User: What surface does this minibinder cover on its target, a DUF192 domain-containing protein from Anaerolineaceae?

The target sequence is MLVRVINHTHPYSPWITAKYCDRFFCRLKGLMFSSALDEKEGLLLVEAGDSRIGASIHMLFMRFDIGAVWINSSMKVVDQKLAHRWQSNLMPSAPAKYILEVHPSQLKNFHIGDEISFEPL

The starting binder is DFDDDIKKLAKAFFKLAKKIMKLGGSEEEKDKAIEELERRAKALAKKYGVEVDEVIEKFLKEYMKLQ

Modelled complex:
Amino acid sequence: MLVRVINHTHPYSPWITAKYCDRFFCRLKGLMFSSALDEKEGLLLVEAGDSRIGASIHMLFMRFDIGAVWINSSMKVVDQKLAHRWQSNLMPSAPAKYILEVHPSQLKNFHIGDEISFEPL
Amino acid sequence: DFDDDIKKLAKAFFKLAKKIMKLGGSEEEKDKAIEELERRAKALAKKYGVEVDEVIEKFLKEYMKLQ
Repeated sequence: MLVRVINHTHPYSPWITAKYCDRFFCRLKGLMFSSALDEKEGLLLVEAGDSRIGASIHMLFMRFDIGAVWINSSMKVVDQKLAHRWQSNLMPSAPAKYILEVHPSQLKNFHIGDEISFEPL
Repeated sequence: DFDDDIKKLAKAFFKLAKKIMKLGGSEEEKDKAIEELERRAKALAKKYGVEVDEVIEKFLKEYMKLQ
């Protein structure tokens, strides 16, 4: 399933189409063995609820760096970081339910406190 | 058998990844490790007549047990 990522706080930001990834294997595999992300593509990892540990990610066996944007269950951005390929155990600074993995160039379009929504396509 | 081959693959790459990271692994070493893993996963898929995604799924499950 694909979703459109909408940043209501910065509505002129380029939109991103993300794969909705709420199943265990989908989250575990992530972008492993994938070609580089297009600037308008993403992967949305969906966890059971707000958690720092549950929202942690790994970059093992990745071919490229990504931007990681953490979003809580209230649909607010709580953290964003550049995730280097092969970086182990990257954790958000506050509890999150959603991890949006995007092209690194998109990080500048997400700030802590931004209001986000996911629209099914 | 297939399960044994998957476990061996996971152990081999866990050791390799630790070595690369311990030695300050170059981007070239990381790229080569990814290429080799993909090559070996495809080979196992062909050997046992399964999809590569099934091999990758089982590999990752075994790999995470080693953490």

Expert: Its three helices cover a largely hydrophobic patch: target F25, L28 and K29 in a helical stretch, and M32, F33, H58, L60, F61, R63, R85 and W86 in loops. All structures and binding effects here are computed, not measured. Each trial edits the parent, the best binder so far.

User: What happens with L37→K in helix 2 and E57→W in helix 3?

Expert: Predicted binding is reduced. In the parent, L37 rests on target F33 and F61, and E57 on target F25. The variant has no reliable pose, but a charge between two aromatic rings is a plausible cost.

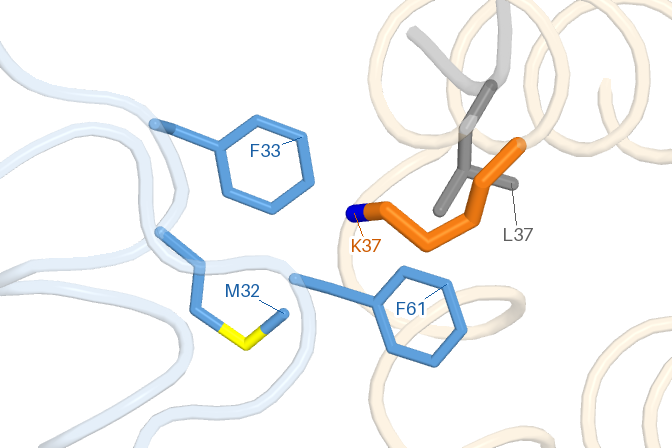
L37→K near target M32, F33 and F61, with the old side chain gray, the new one orange and target residues blue. The close-ups each come from a single predicted structure, whose polar contacts are dashed; the text goes by what most predictions agree on, which may be fewer bonds.

User: And I20→R in helix 1, E27→A in helix 2 and L60→R?

Expert: This variant is predicted to bind more weakly, and its placement is uncertain. The edits replace I20 against target W86, E27's salt bridge to target R85, and binder L60 against target L28, K29 and M32. Arginines may suit these greasy spots poorly.

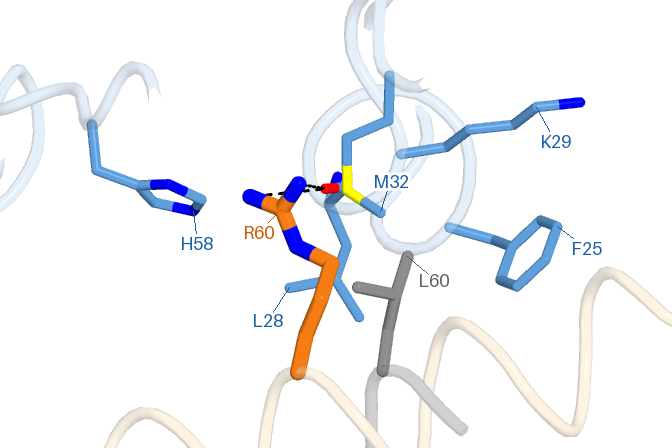
Binder L60→R near target F25, L28, K29, M32 and H58.

User: What about L60→Y with Y63→F, both in helix 3?

Expert: Predicted binding is essentially unchanged. Y60 keeps target L28 but trades K29 and M32 for F24 and F25, while F63 lies on target L60 and F61 as tyrosine does. Other contacts come and go, perhaps cancelling out. The parent stays.

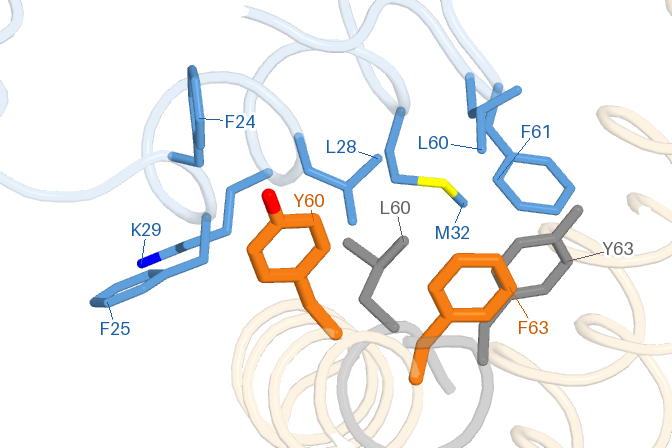
Binder L60→Y and Y63→F with target F24, F25, L28, K29, M32, L60 and F61.

User: How do K30→M and I34→W fare in helix 2?

Expert: The modelled interaction gets weaker, with no dependable pose. The parent's K30 leans on target W86, and I34 nestles among target F33, F61, R63 and W86. Tryptophan may be too large there.

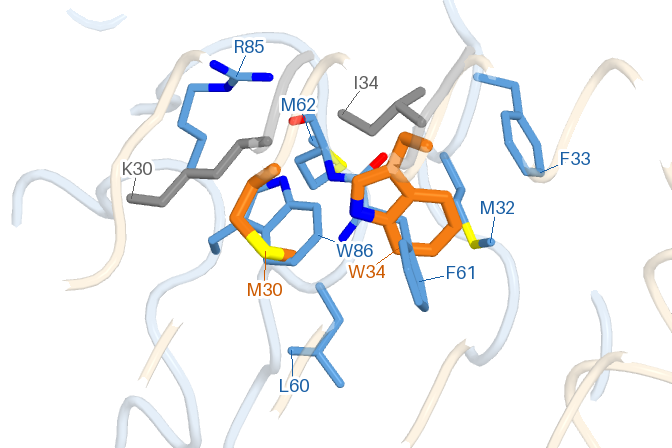
I34→W and K30→M overlaid on the parent's pose, near target F33, F61, R85 and W86.

User: And K30→D with M64→N?

Expert: The pair is computed to be unfavorable, and the pose is unresolved. Short polar side chains probably cannot replace K30's contact with target W86, or that of helix 3's M64 with target L28 and H58.

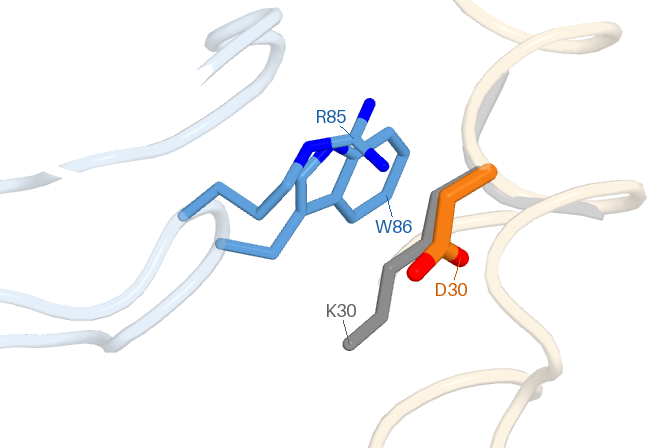
K30→D overlaid on the parent's pose, beside target R85 and W86.

User: What do I20→Y and E57→L do?

Expert: Predicted binding stays about level, so neither is kept. Y20 still meets target W86, and L57 adds target F24 to F25. Binder M21 shifts from target W86 to L60 and S88, and binder L60 loses target K29, so contacts seem mostly redistributed.

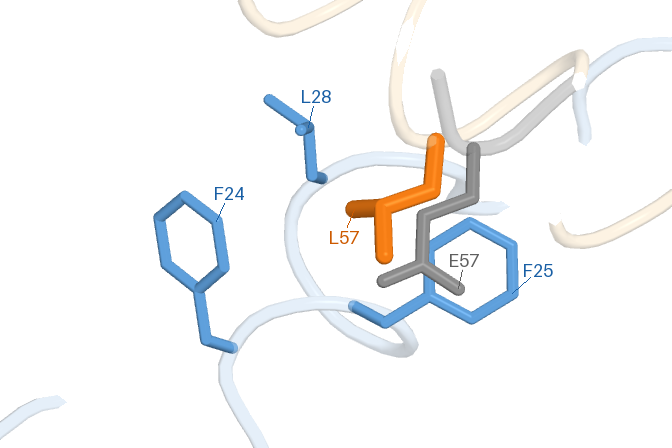
E57→L beside target F24, F25 and L28.

User: What about K30→R with D53→T?

Expert: They are predicted to diminish binding. Threonine cannot keep the salt bridge from D53, in helix 3, to target K29, and arginine may sit differently on target W86. Without a trustworthy pose, the cause stays open.

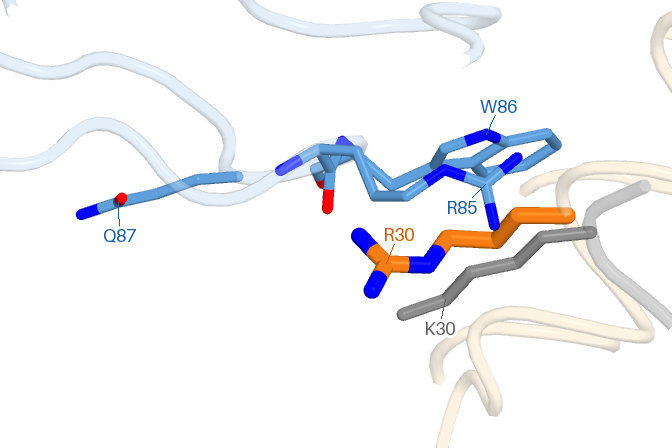
K30→R overlaid on the parent's pose, near target R85, W86 and Q87.

User: And E35→D and A43→E in helix 2, with K61→V in helix 3?

Expert: Predicted binding is improved, and this becomes the parent. D35 forms a salt bridge with target R63, where E35 has no lasting contact. V61 sits against target F24, whereas lysine only grazes target L28. Position 43 stays off the interface. Either new contact could account for the gain.

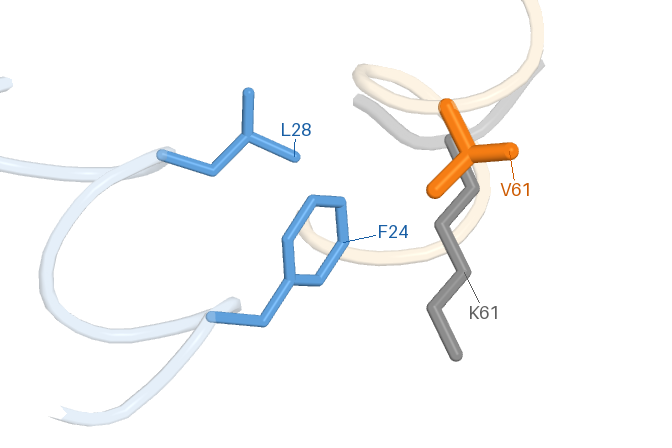
K61→V beside target F24 and L28.

User: What happens with M21→F in helix 1 and D53→W?

Expert: The modelled interaction weakens, and no clear pose emerges. Rigid rings replace the flexible M21 on target W86 and the D53 that pairs with target K29. Either may fit badly.

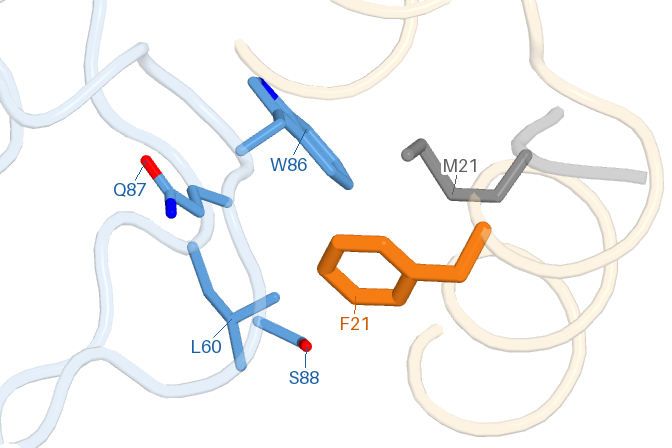
M21→F near target L60, W86, Q87 and S88.

User: And K30→T with E38→I, in helix 2?

Expert: Predicted binding is greatly reduced, with the pose in doubt. In the parent, K30 touches target W86, while E38 touches target F33 and pairs with target R63. Both replacements branch near the backbone, which may strain the helix.

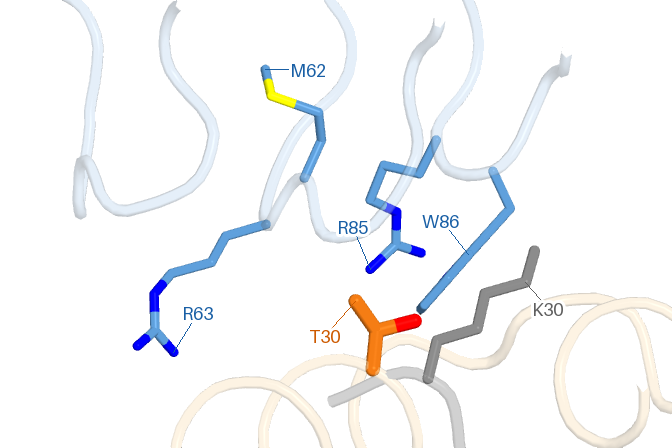
K30→T near target M62, R63, R85 and W86.

User: How about A17→V in helix 1 with E27→N?

Expert: This variant is predicted to bind more tightly and becomes the parent. Alanine hardly reaches target W86, but valine contacts both it and target F61, plausibly filling a gap. N27 hydrogen-bonds to target R85 in place of a salt bridge, and binder F13 loses target F61.

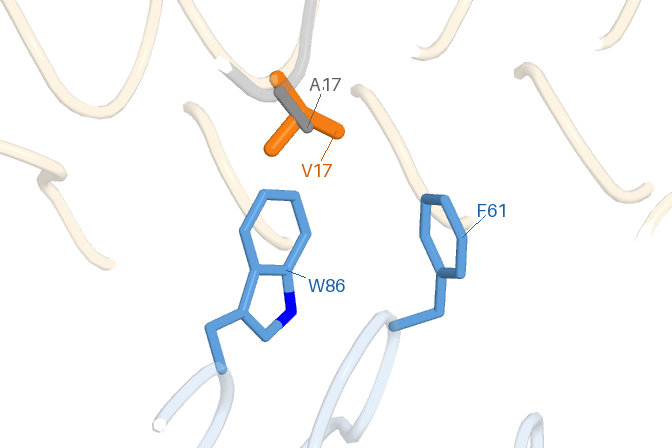
A17→V beside target F61 and W86.

User: What do D35→W and D53→W do?

Expert: They are computed to be strongly unfavorable. W35 loses the salt bridge to target R63 and finds no stable partner. W53 lies against target K29 and F33, giving up target F25 and the charge pairing with K29. Added bulk apparently fails to compensate.

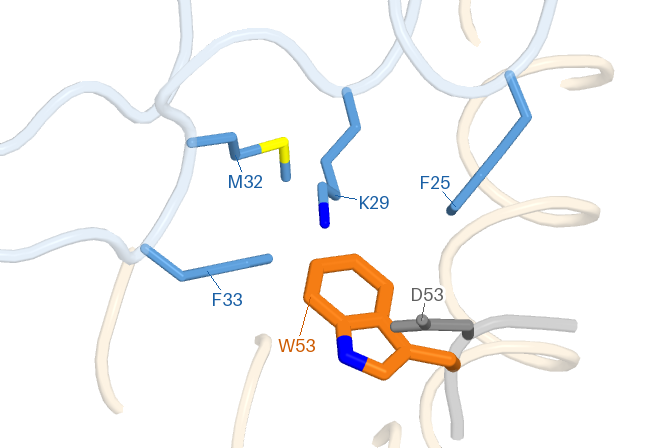
D53→W among target F25, K29, M32 and F33.

User: And A33→I with E38→L, in helix 2?

Expert: The modelled interaction gets stronger, making this the parent. I33 settles against target W86, which alanine only brushes, though binder I20 loses that contact. L38 keeps target F33 without the salt bridge to target R63. Hydrophobic cover for these rings seems worth the trade.

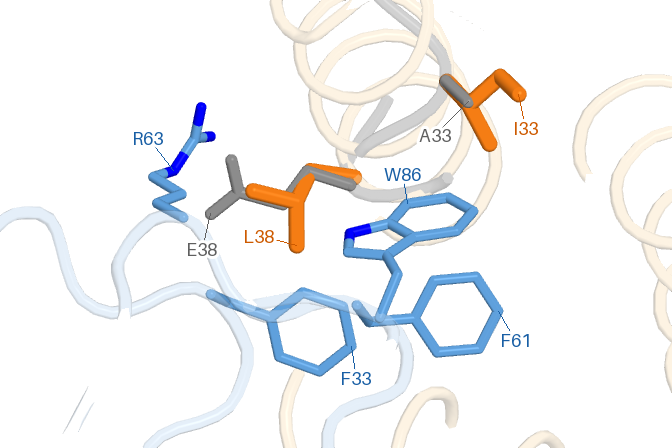
E38→L and A33→I with target F33, F61, R63 and W86.

User: What about I34→L with L37→E?

Expert: The variant is predicted to bind far more weakly and cannot be placed reliably. The parent's I34 touches target F61, R63 and W86, and L37 touches target F33 and F61. Burying an acid is the likelier problem, though leucine's shape may also matter.

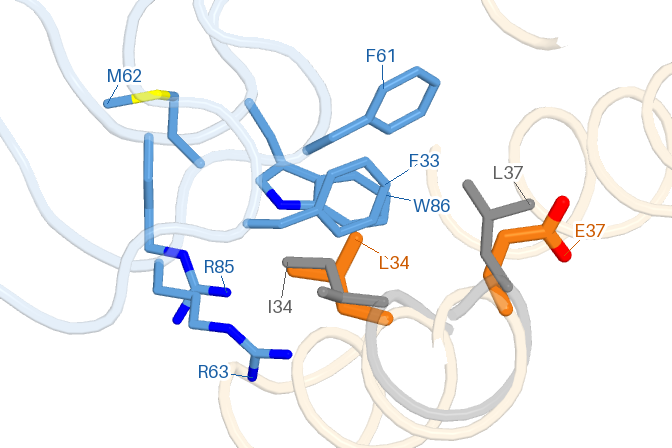
I34→L and L37→E near target F33, F61, R63 and W86.

User: And K30→S with D35→E?

Expert: Predicted binding drops sharply. S30 still touches target W86, but binder I33 no longer does. E35 loses the salt bridge to target R63 despite keeping its charge, suggesting that side-chain length matters here.

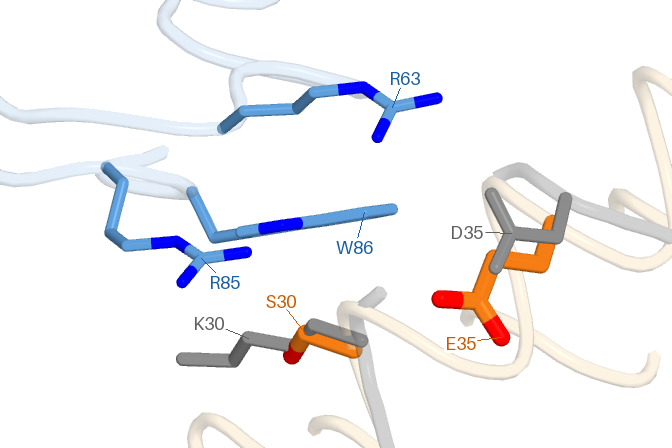
K30→S and D35→E with target R63, R85 and W86.

User: How do L38→T and Y63→K fare?

Expert: They are predicted to diminish binding. T38 only skims target F33 and R63, whereas leucine lies firmly on F33. K63 still reaches target L60 and F61, but puts a charge where a ring was. Extra contacts from helix 1 apparently do not offset this.

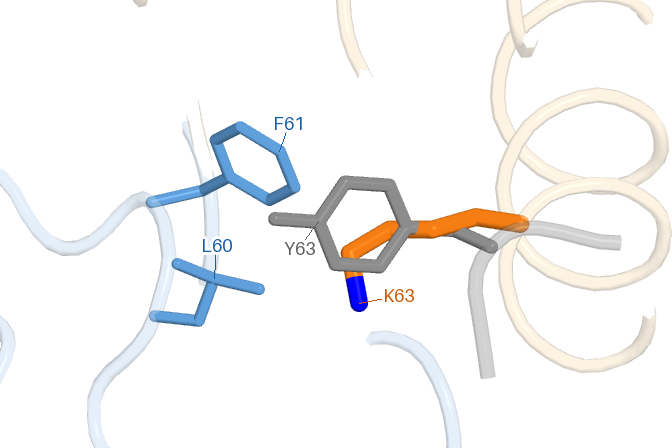
Y63→K beside target L60 and F61.

User: What about D53→L with Y63→F?

Expert: The pair is predicted to boost binding and becomes the parent. D53 by now scarcely meets target K29, while leucine rests against it, presumably along its hydrocarbon stem. F63 retains target L60 and F61, so the hydroxyl looks dispensable.

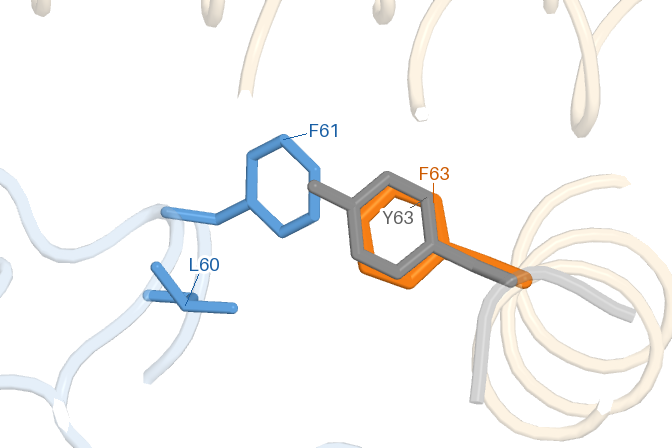
Y63→F beside target L60 and F61.

User: And D31→E and L38→F in helix 2, with F59→M in helix 3?

Expert: The modelled interaction gets much weaker, with no credible pose. The edits alter D31's salt bridge to target R85, L38's fit on target F33 and F59's on target F61. Each keeps its chemical class, so shape may be responsible.

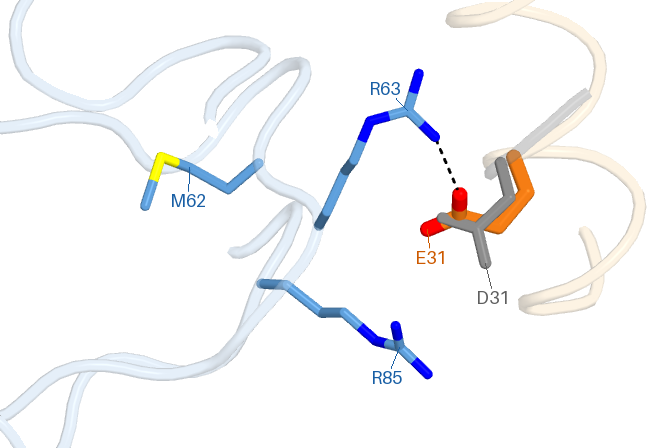
D31→E near target M62, R63 and R85.

User: What happens with K30→E and F59→Y?

Expert: Predicted binding is greatly reduced. E30 keeps target W86 and gains a salt bridge to target R85, D31 gains one to target R63, and Y59 stays on target F61. However, binder M21 loses target W86, and binder L60 loses target K29 and M32. That lost packing may outweigh the new charge pairs.

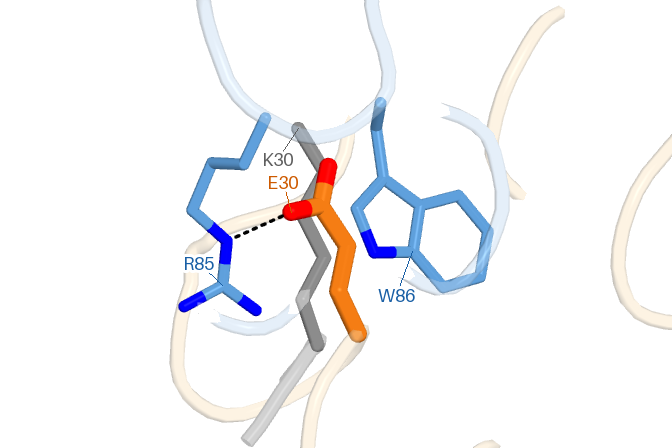
K30→E beside target R85 and W86.

User: Which design is best overall?

Expert: It carries A17→V, E27→N, A33→I, E35→D, E38→L, A43→E, D53→L, K61→V and Y63→F. It is predicted to bind far more tightly than the start, with a confidently modelled interface.

Its sequence is DFDDDIKKLAKAFFKLVKKIMKLGGSNEEKDKIIDELLRRAKELAKKYGVEVLEVIEKFLVEFMKLQ

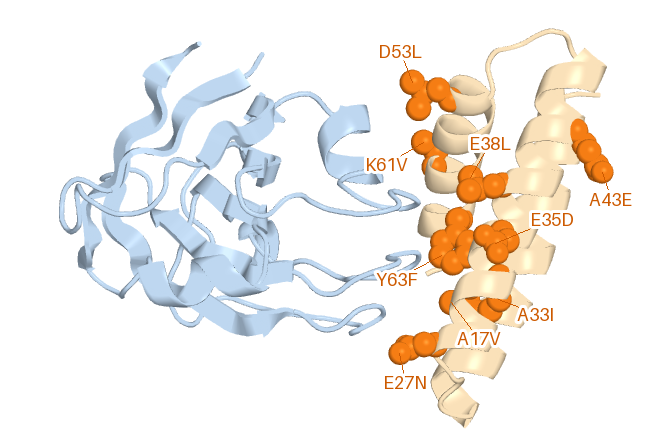
The final complex, with the target pale blue, the binder pale orange and side chains that differ from the start as orange spheres.

User: What does this target want from a binder?

Expert: The predictions favor close hydrophobic cover of its aromatic loop residues, though edits come in groups, so individual roles are inferred. Binder V17, M21, I33 and I34 surround target W86. Binder I34, L37, L38 and I56 cover target F33, while the rings of binder F59 and F63 meet target F61. On the target's helical stretch, they favor aliphatic side chains at binder positions 53, 60 and 61, against target F25, L28 and K29.

At the edge, the predictions favor short acids, with binder D31 pairing with target R85 and D35 with target R63. They also favor keeping binder K30 on target W86, since every variant replacing it has weaker predicted binding. They disfavor charges at binder positions 37, 60 and 63, tryptophan at 34 or 53, and extra salt bridges gained at the expense of packing.